Reading a minibinder interface on phosphopantetheine adenylyltransferase

The starting design, a 68-residue minibinder, lays its first helix and second strand against the target, phosphopantetheine adenylyltransferase. All structures and binding outcomes here are computational estimates, and none has been measured.

Target sequence: MRTAVYAGSFDPPTNGHLWMIEQGLKLFDRLHVAIGSNPSKSYTFDVDTRIAMLQQSLPSCERLTISHFDNRYLVDYAEEVGAHYILRGIRSPNDYEYERVMRHINGDMAPKVTTTFLMPPRDIAELSSSMIKGLTGPEGWQDTVCRYVPAPVMEQLQAHYSK

Starting binder: MIREVRLKLTADELDAAMYRLLEIDRENPGASIIAHVRPADDGPHDLNTVIVEPAEGAEPIQLWPDDQ

Predicted starting complex, target first:
């Protein structure tokens, strides 16, 4: 039985994150989508809102768990849920530089954990939460942004930015 | 149904392979690549087991020149 953790901020979730989750469910028997929080970082959406956006954007599936962890190492969370795989997206050489260091640290802490790197198609690879937030603001942004996020996320973006 | 390539690579070889895979991924817009990386179960302690496979619907991709 293969169980993986896919961690991220999901602030907000994007169609890129959804694609990664769909691939994770094809690769693994169970997938834990884990919202990680850094206490020193501020987020656009609170954790409960980010969980809700993911839940509303994904089909119900017994193999999929959406959760939150904070103030913990990812490998400790993975061990708690019985996951021997960490799923990571890498979109660029800069992403790999960061993920290479994190894999080394994670491997020192948990030698039995496999890191699965997924290199998405180019169009998906350019989608990030920061890119989405950067596209909001100009008149008509809703018509542009709706192409890159699921409908529940679009509703939250409209509420947040349109007052 | 999609073929995979299994390699044992040092850390430097792994880095080179990953950068090459990222190049291939970018050069082939419809392609998507999966790399499973873990410490090797046997052999020298600095080796990594690397399994590379295409993701959903991708065409087989020529890997690093030493793919035999």
């Amino acid at each position: 039985m293969r169980t993986a953790v896919y961690a991220g901020s999901f602030d907000p979730p994007t169609n890129g994150h959804l694609w990664m989750i769909e691939q994770g469910l094809k690769l693994f028997d169970r997938l834990h989508v884990a919202i990680g929080s850094n206490p020193s970082k501020s987020y656009t959406f609170d954790v409960d809102t980010r969980i809700a956006m993911l839940q509303q954007s994904l089909p119900s599936c017994e193999r999929l768990t959406i959760s939150h962890f904070d103030n913990r190492y990812l490998v400790d969370y993975a061990e708690e849920v019985g996951a021997h795989y960490i799923l990571r997206g890498i979109r660029s050489p800069n992403d790999y530089e960061y993920e290479r260091v994190m894999r080394h640290i994670n491997g020192d802490m948990a030698p039995k954990v496999t890191t699965t790197f997924l290199m998405p198609p180019r169009d998906i690879a350019e989608l990030s939460s920061s890119m989405i937030k950067g596209l909001t603001g100009p008149e008509g942004w809703q018509d542009t942004v709706c192409r890159y996020v699921p409908a529940p996320v679009m509703e939250q973006l409209q509420a947040h930015y349109s007052k | 149904m999609i073929r995979e390539v299994r390699l044992k690579l040092t850390a430097d070889e792994l880095d080179a392979a990953m950068y090459r895979l990222l190049e291939i991924d970018r050069e082939n817009p419809g392609a998507s690549i999966i790399a499973h990386v873990r410490p090797a179960d046997d052999g020298p302690h600095d080796l990594n087991t690397v399994i590379v496979e295409p993701a959903e619907g991708a065409e087989p991709i020529q890997l690093w020149p030493d793919d035999q």

On the binder's helix, M18, L21 and L22 gather around target M119, while D15 and Y19 make polar contacts with target Y96, E97 and R100. The binder's strand pairs with a target strand, with backbone hydrogen bonds from I33, A35 and V37 to target M119, F117 and T115, respectively. Each variant is made from the running best and compared with it.

1. For binding to the target, is S32N/I34V an upgrade or a downgrade? Prediction: an upgrade. The smaller V34 keeps isoleucine's hydrophobic contacts with target L27 and L118. N32 only grazes target W19, giving up serine's packing on target P121 and hydrogen bond to the target M119 backbone. Binder I33 also loses its backbone bond, while binder P39 gains target P111. These contacts don't readily explain the gain. Both swaps carry forward as the running best.

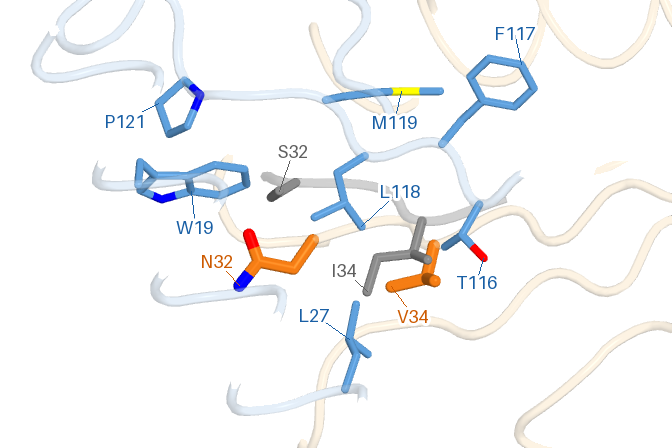
S32N and I34V near target W19, L27, L118 and P121, with old side chains gray, new ones orange and target residues blue. Throughout, dashed lines are the polar contacts of just the one model drawn; the discussion ignores those that don't recur across predictions.

2. A quick check on V34I/N48L/E59G: gain, loss or wash? Prediction: a loss. Restored isoleucine settles on target W19 and P121 instead of L27 and L118, and binder H36 lets go of target T116. L48 cannot make asparagine's hydrogen bond to target R103, though binder D46 forms a salt bridge there. Position 59 has no lasting contact either way. The rearranged strand contacts may be the cost.

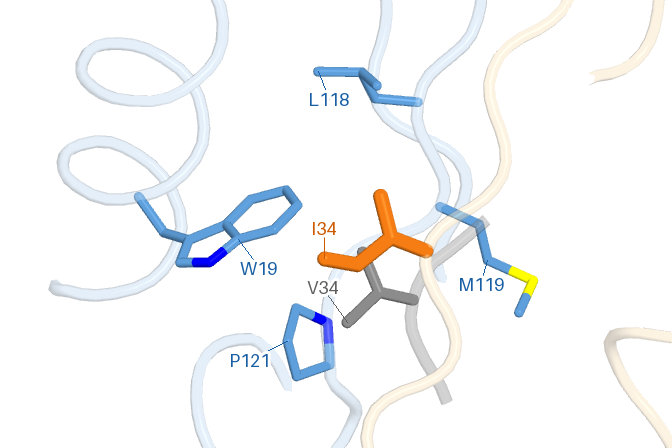
V34I near target W19, L118 and P121, with the old binder laid onto the new pose.

3. Does L14I/V34I damage binding? Prediction: it does; binding suffers. Either residue at 14 merely brushes target Y96 and R103, and I34 covers target L27 and L118 as valine does. Elsewhere, binder P39 leaves target P111 and binder N48 loses its bond to target R103. Either swap might subtly disturb how the binder sits.

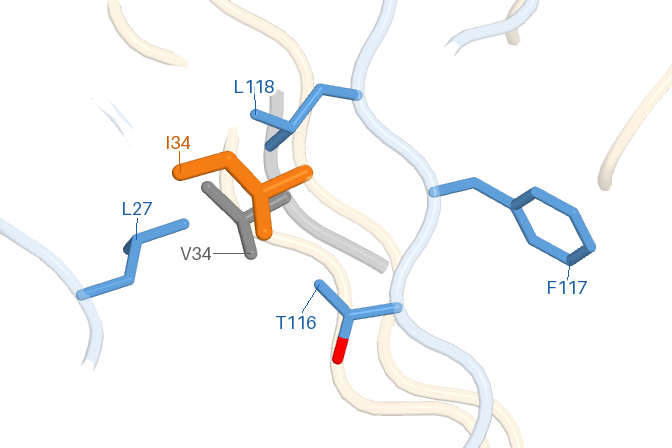
V34I beside target L27, T116, F117 and L118.

4. Which way does M18F/I33V/H36Q move binding? Prediction: sharply downward. No reliable pose emerges, so only the old contacts offer clues. Flexible M18 fits against target Y96 and F117, where a rigid ring may be awkward. Valine shortens I33's reach toward target M119, and glutamine replaces a histidine that hydrogen-bonds to target T116. Any of these could contribute.

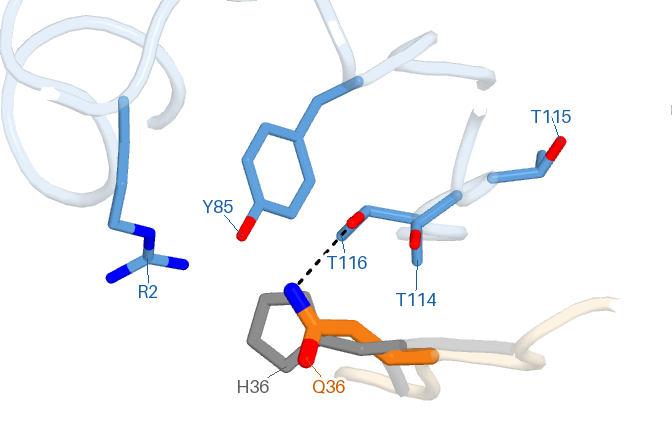
H36Q near target R2, Y85, T114 and T116.

5. Is L21Q/A35R/R38K an upgrade or a downgrade? Prediction: a large downgrade, with no convincing placement on the target. In the running best, L21 skims target M119, A35 pairs its backbone with target F117, and R38 rests on target T114. Lysine keeps the charge at 38, but a long, charged arginine at 35 could crowd the paired strands.

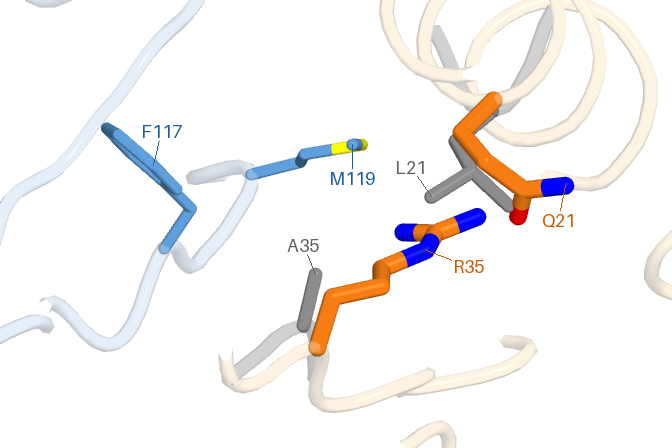
A35R and L21Q near target F117 and M119, with the variant laid onto the earlier pose.

6. Gain, loss or wash for L22W/V37Q/R38T? Prediction: a heavy loss, and the binding geometry is uncertain. L22 normally nestles among target I90, S92, P93 and M119, a space tryptophan may overfill. Glutamine puts a polar group where V37 packs against target R103 and F117, and threonine shortens the side chain lying on target T114.

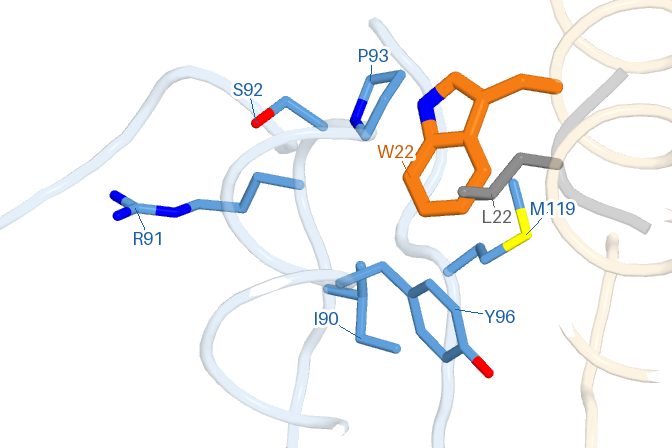
L22W among target I90, S92, P93 and M119.

7. Does L21Q/A35G/R38K harm binding? Prediction: it does, severely, again without a dependable pose. Glycine could loosen the strand where it pairs with target F117. However, variant 5 shares L21Q and R38K, so altered contacts at target M119 or T114 could explain both results without implicating position 35.

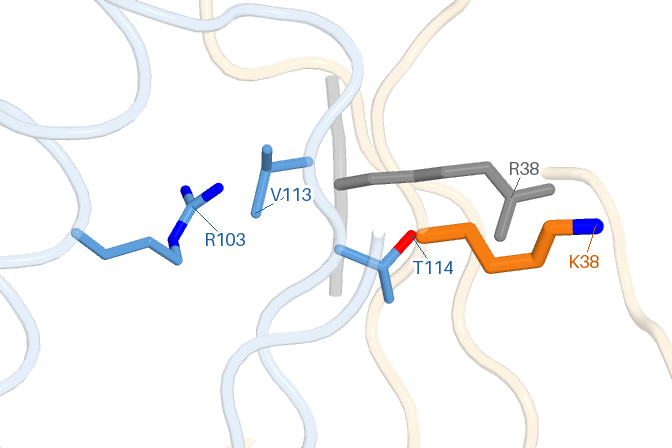
R38K near target R103, V113 and T114, with the variant laid onto the earlier pose.

8. In which direction does L21K/L22F/N32Q take binding? Prediction: steeply down. K21 lies more fully on target M119, Q32 reaches target P121, and F22 trades target I90 for R91. The binder shifts, its D15, D25 and V34 losing their packing on target Y96, M119 and L27, respectively. The larger ring may push the helix out of place, and the new contacts apparently don't compensate.

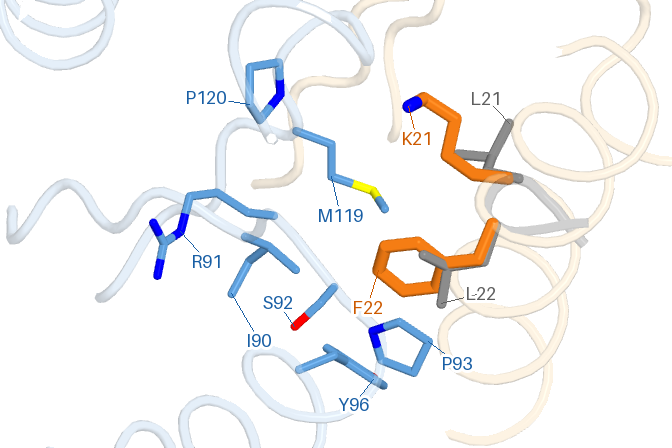
L22F and L21K near target I90, R91 and M119, with the old binder laid onto the new pose.

9. Would L14K/L21E be an upgrade or a downgrade? Prediction: a major downgrade, with no trustworthy pose. Both leucines make only glancing contact, L14 with target Y96 and R103, and L21 with target M119. Lysine could be repelled by the nearby target arginines, and glutamate is a poor partner for methionine. The leucines may also support the binder's own fold.

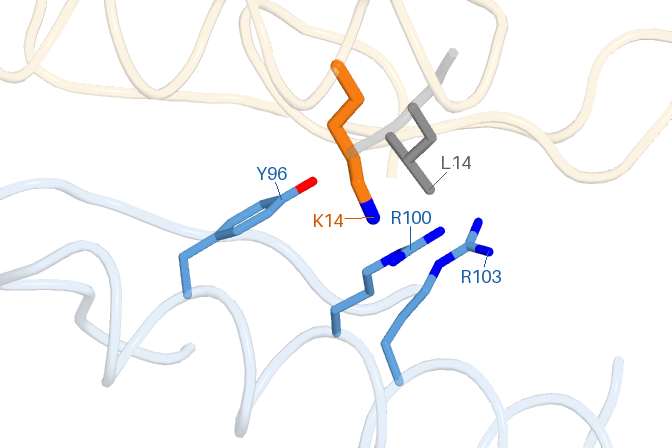
L14K near target Y96, R100 and R103.

10. Does Y19I/V34F/R38Y come out as a gain, a loss or a wash? Prediction: a large loss, leaving no clear bound arrangement. Isoleucine removes the ring that Y19 sets against target P93 and Y96, and the hydroxyl that bonds to target E97. The new aromatics may also be too bulky where V34 meets target L27 and L118 and where R38 meets target T114.

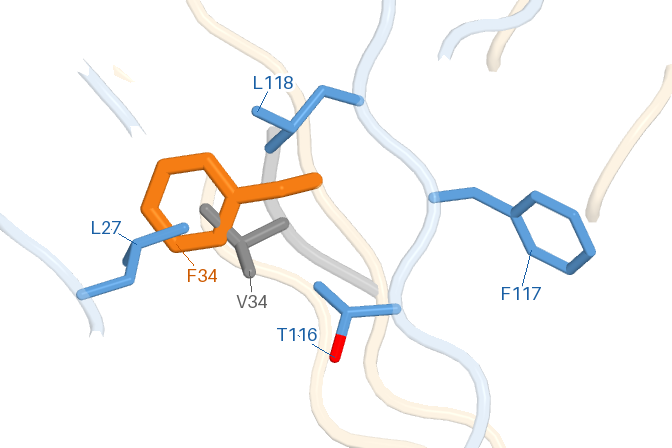
V34F beside target L27, F117 and L118.

11. Is binding damaged by V34I/H36E? Prediction: yes, badly. E36 gains a salt bridge with target R2 and still touches target T116, but histidine's hydrogen bond is gone. I34 retains target L27 and L118. Binder P39 and N48 lose the same contacts as in variant 3, which shares V34I. The steeper decline here suggests that glutamate is a poor trade despite its salt bridge.

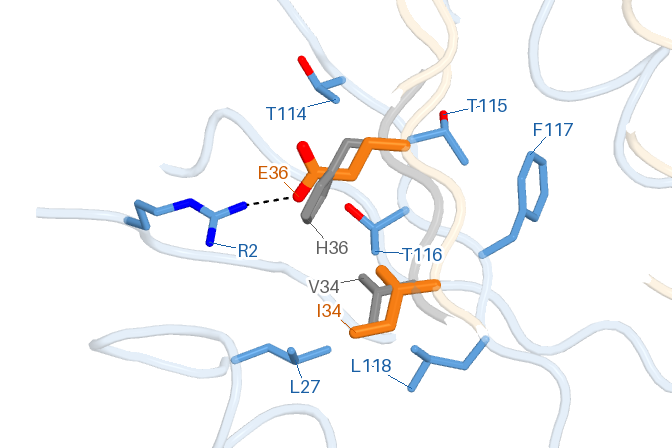
H36E and V34I near target R2, L27, T116 and L118.

12. Where does V34I/H36I send binding? Prediction: downward. The pose shifts, I34 moves to target W19 and P121, and I36, unable to hydrogen-bond through its side chain, only grazes target L27 and T116 through L118. Binder A35 loses its backbone bond to target F117, which may matter. Every variant restoring I34 so far has fared worse, though always alongside other swaps.

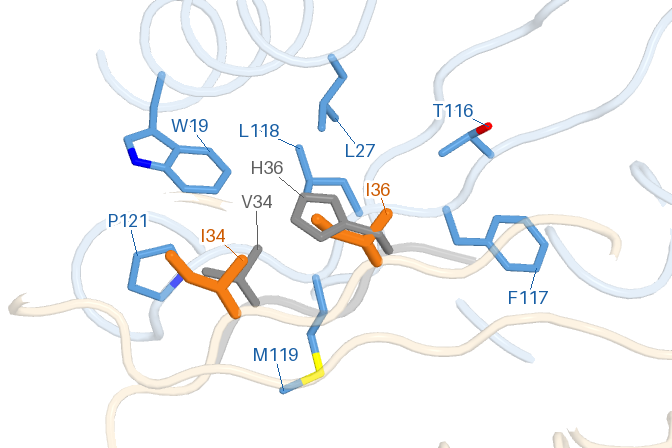
V34I and H36I near target W19, T116 and P121, with the old binder laid onto the new pose.

13. Is A11S/H36L/N48L an upgrade or a downgrade? Prediction: an upgrade. L36 gives up target T116 for the hydrophobic L27 and L118, while binder V34 moves to target W19 and P121. The strand slips two residues, pairing binder A35 with target M119 and binder V37 with target F117. L48 drops the bond to target R103, and position 11 stays out of contact. Leucine's fit in this new register plausibly helps, though no swap is isolated. All three enter the running best.

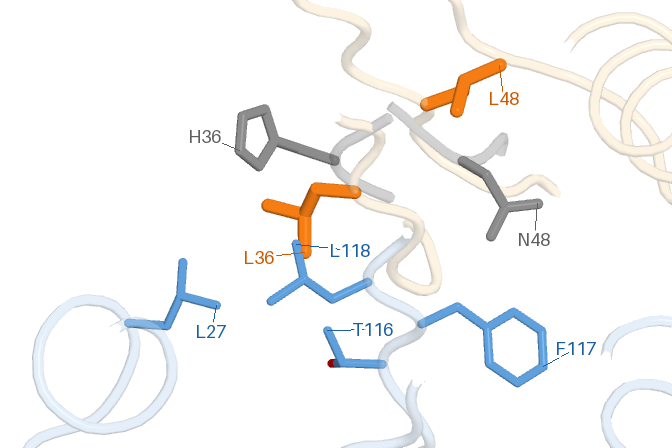
H36L near target L27, T116 and L118, with the old binder laid onto the new pose.

14. Gain, loss or wash with Y19F/L36A/V37L? Prediction: a substantial loss. Lacking a hydroxyl, F19 cannot bond to target E97; it also leaves target P93 and keeps only Y96. A36 appears too short to reach target L27 and L118. L37 still touches target F117 but loses the backbone bond. Helix and strand contacts thus erode together.

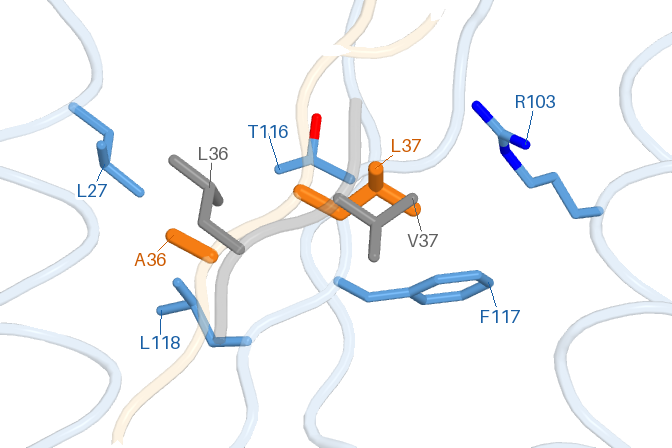
V37L and L36A near target L27, F117 and L118.

15. Does P29W/A35Y hurt binding? Prediction: it does, greatly, and no credible pose is found. In the running best, A35 lies against target M119 and shares a backbone hydrogen bond with it, perhaps leaving little room for tyrosine. P29 has only slight contact with target R122, but replacing proline could reshape its loop.

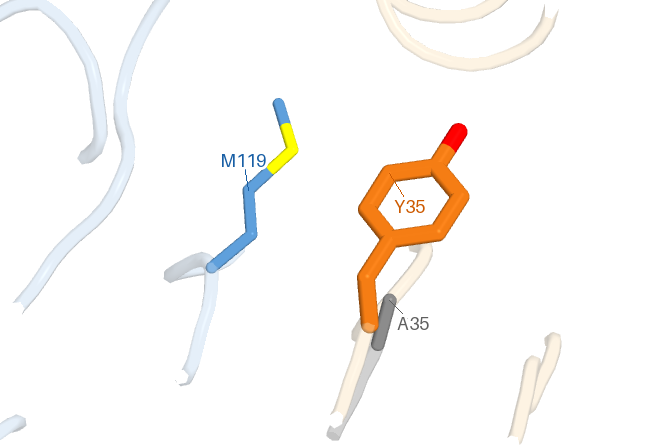
A35Y beside target M119.

16. Which way does binding move with L21W/R26Q/L36H? Prediction: upward. The pose shifts back to the earlier strand register, and restored H36 leaves target L27 and L118 to hydrogen-bond with T116. Binder M18 regains target F117, while binder D15 and Y19 add packing on target R100 and E97. W21, like leucine, just skims target M119, and Q26 loses a backbone bond to target R122. The helix may be better seated, but no single swap can be credited. This becomes the running best.

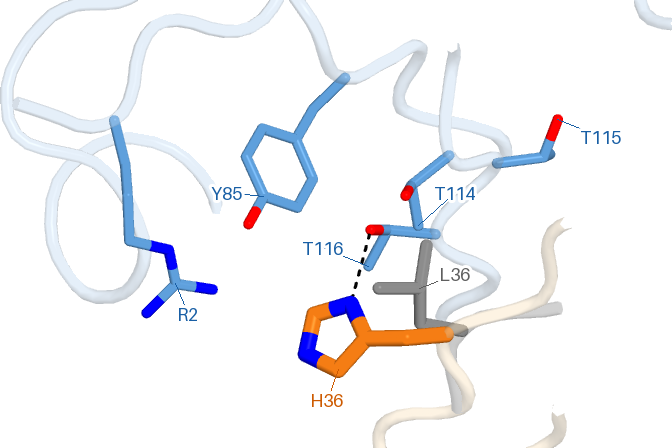
L36H near target R2, Y85 and T116, with the old binder laid onto the new pose.

Variant 16 is the best overall, predicted to bind far better than the start, with a confidently modelled interface. It carries A11S/L21W/R26Q/S32N/I34V/N48L.

Final binder: MIREVRLKLTSDELDAAMYRWLEIDQENPGANIVAHVRPADDGPHDLLTVIVEPAEGAEPIQLWPDDQ

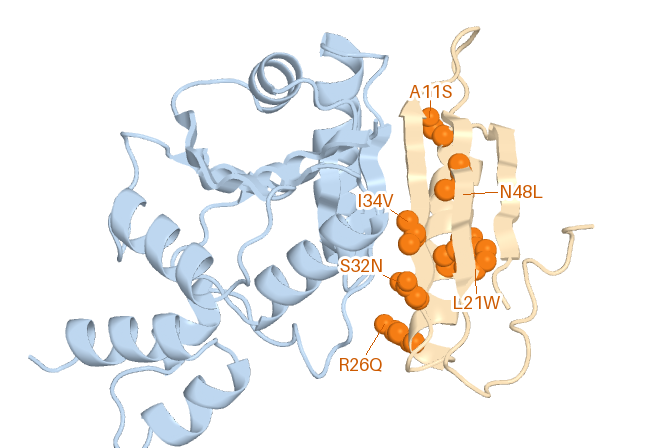
The final complex, with the target pale blue, the binder pale orange and side chains that differ from the start as orange spheres.

What does this target want? On the binder's helix, the predictions favor an acidic D15 facing target R100, flexible hydrophobic M18 against target Y96 and F117, a tyrosine at 19 bonding to target E97, and a leucine at 22 between target I90, P93 and M119. Position 21 accepts leucine or tryptophan, whereas every variant making it polar or charged fares much worse.

On the strand, they favor compact V34, A35 and V37, with backbone pairing to target F117 and T115, flanked by I33 on target M119 and R38 on target T114. Position 36 suits histidine against target T116, or leucine against target L27 and L118 in the shifted register. Binder D46 supplies a salt bridge to target R103.

The predictions argue against aromatic bulk at 18, 22, 34 or 35, losing the hydroxyl at 19, and glutamate at 36. Because swaps always come in groups, these preferences remain inferences.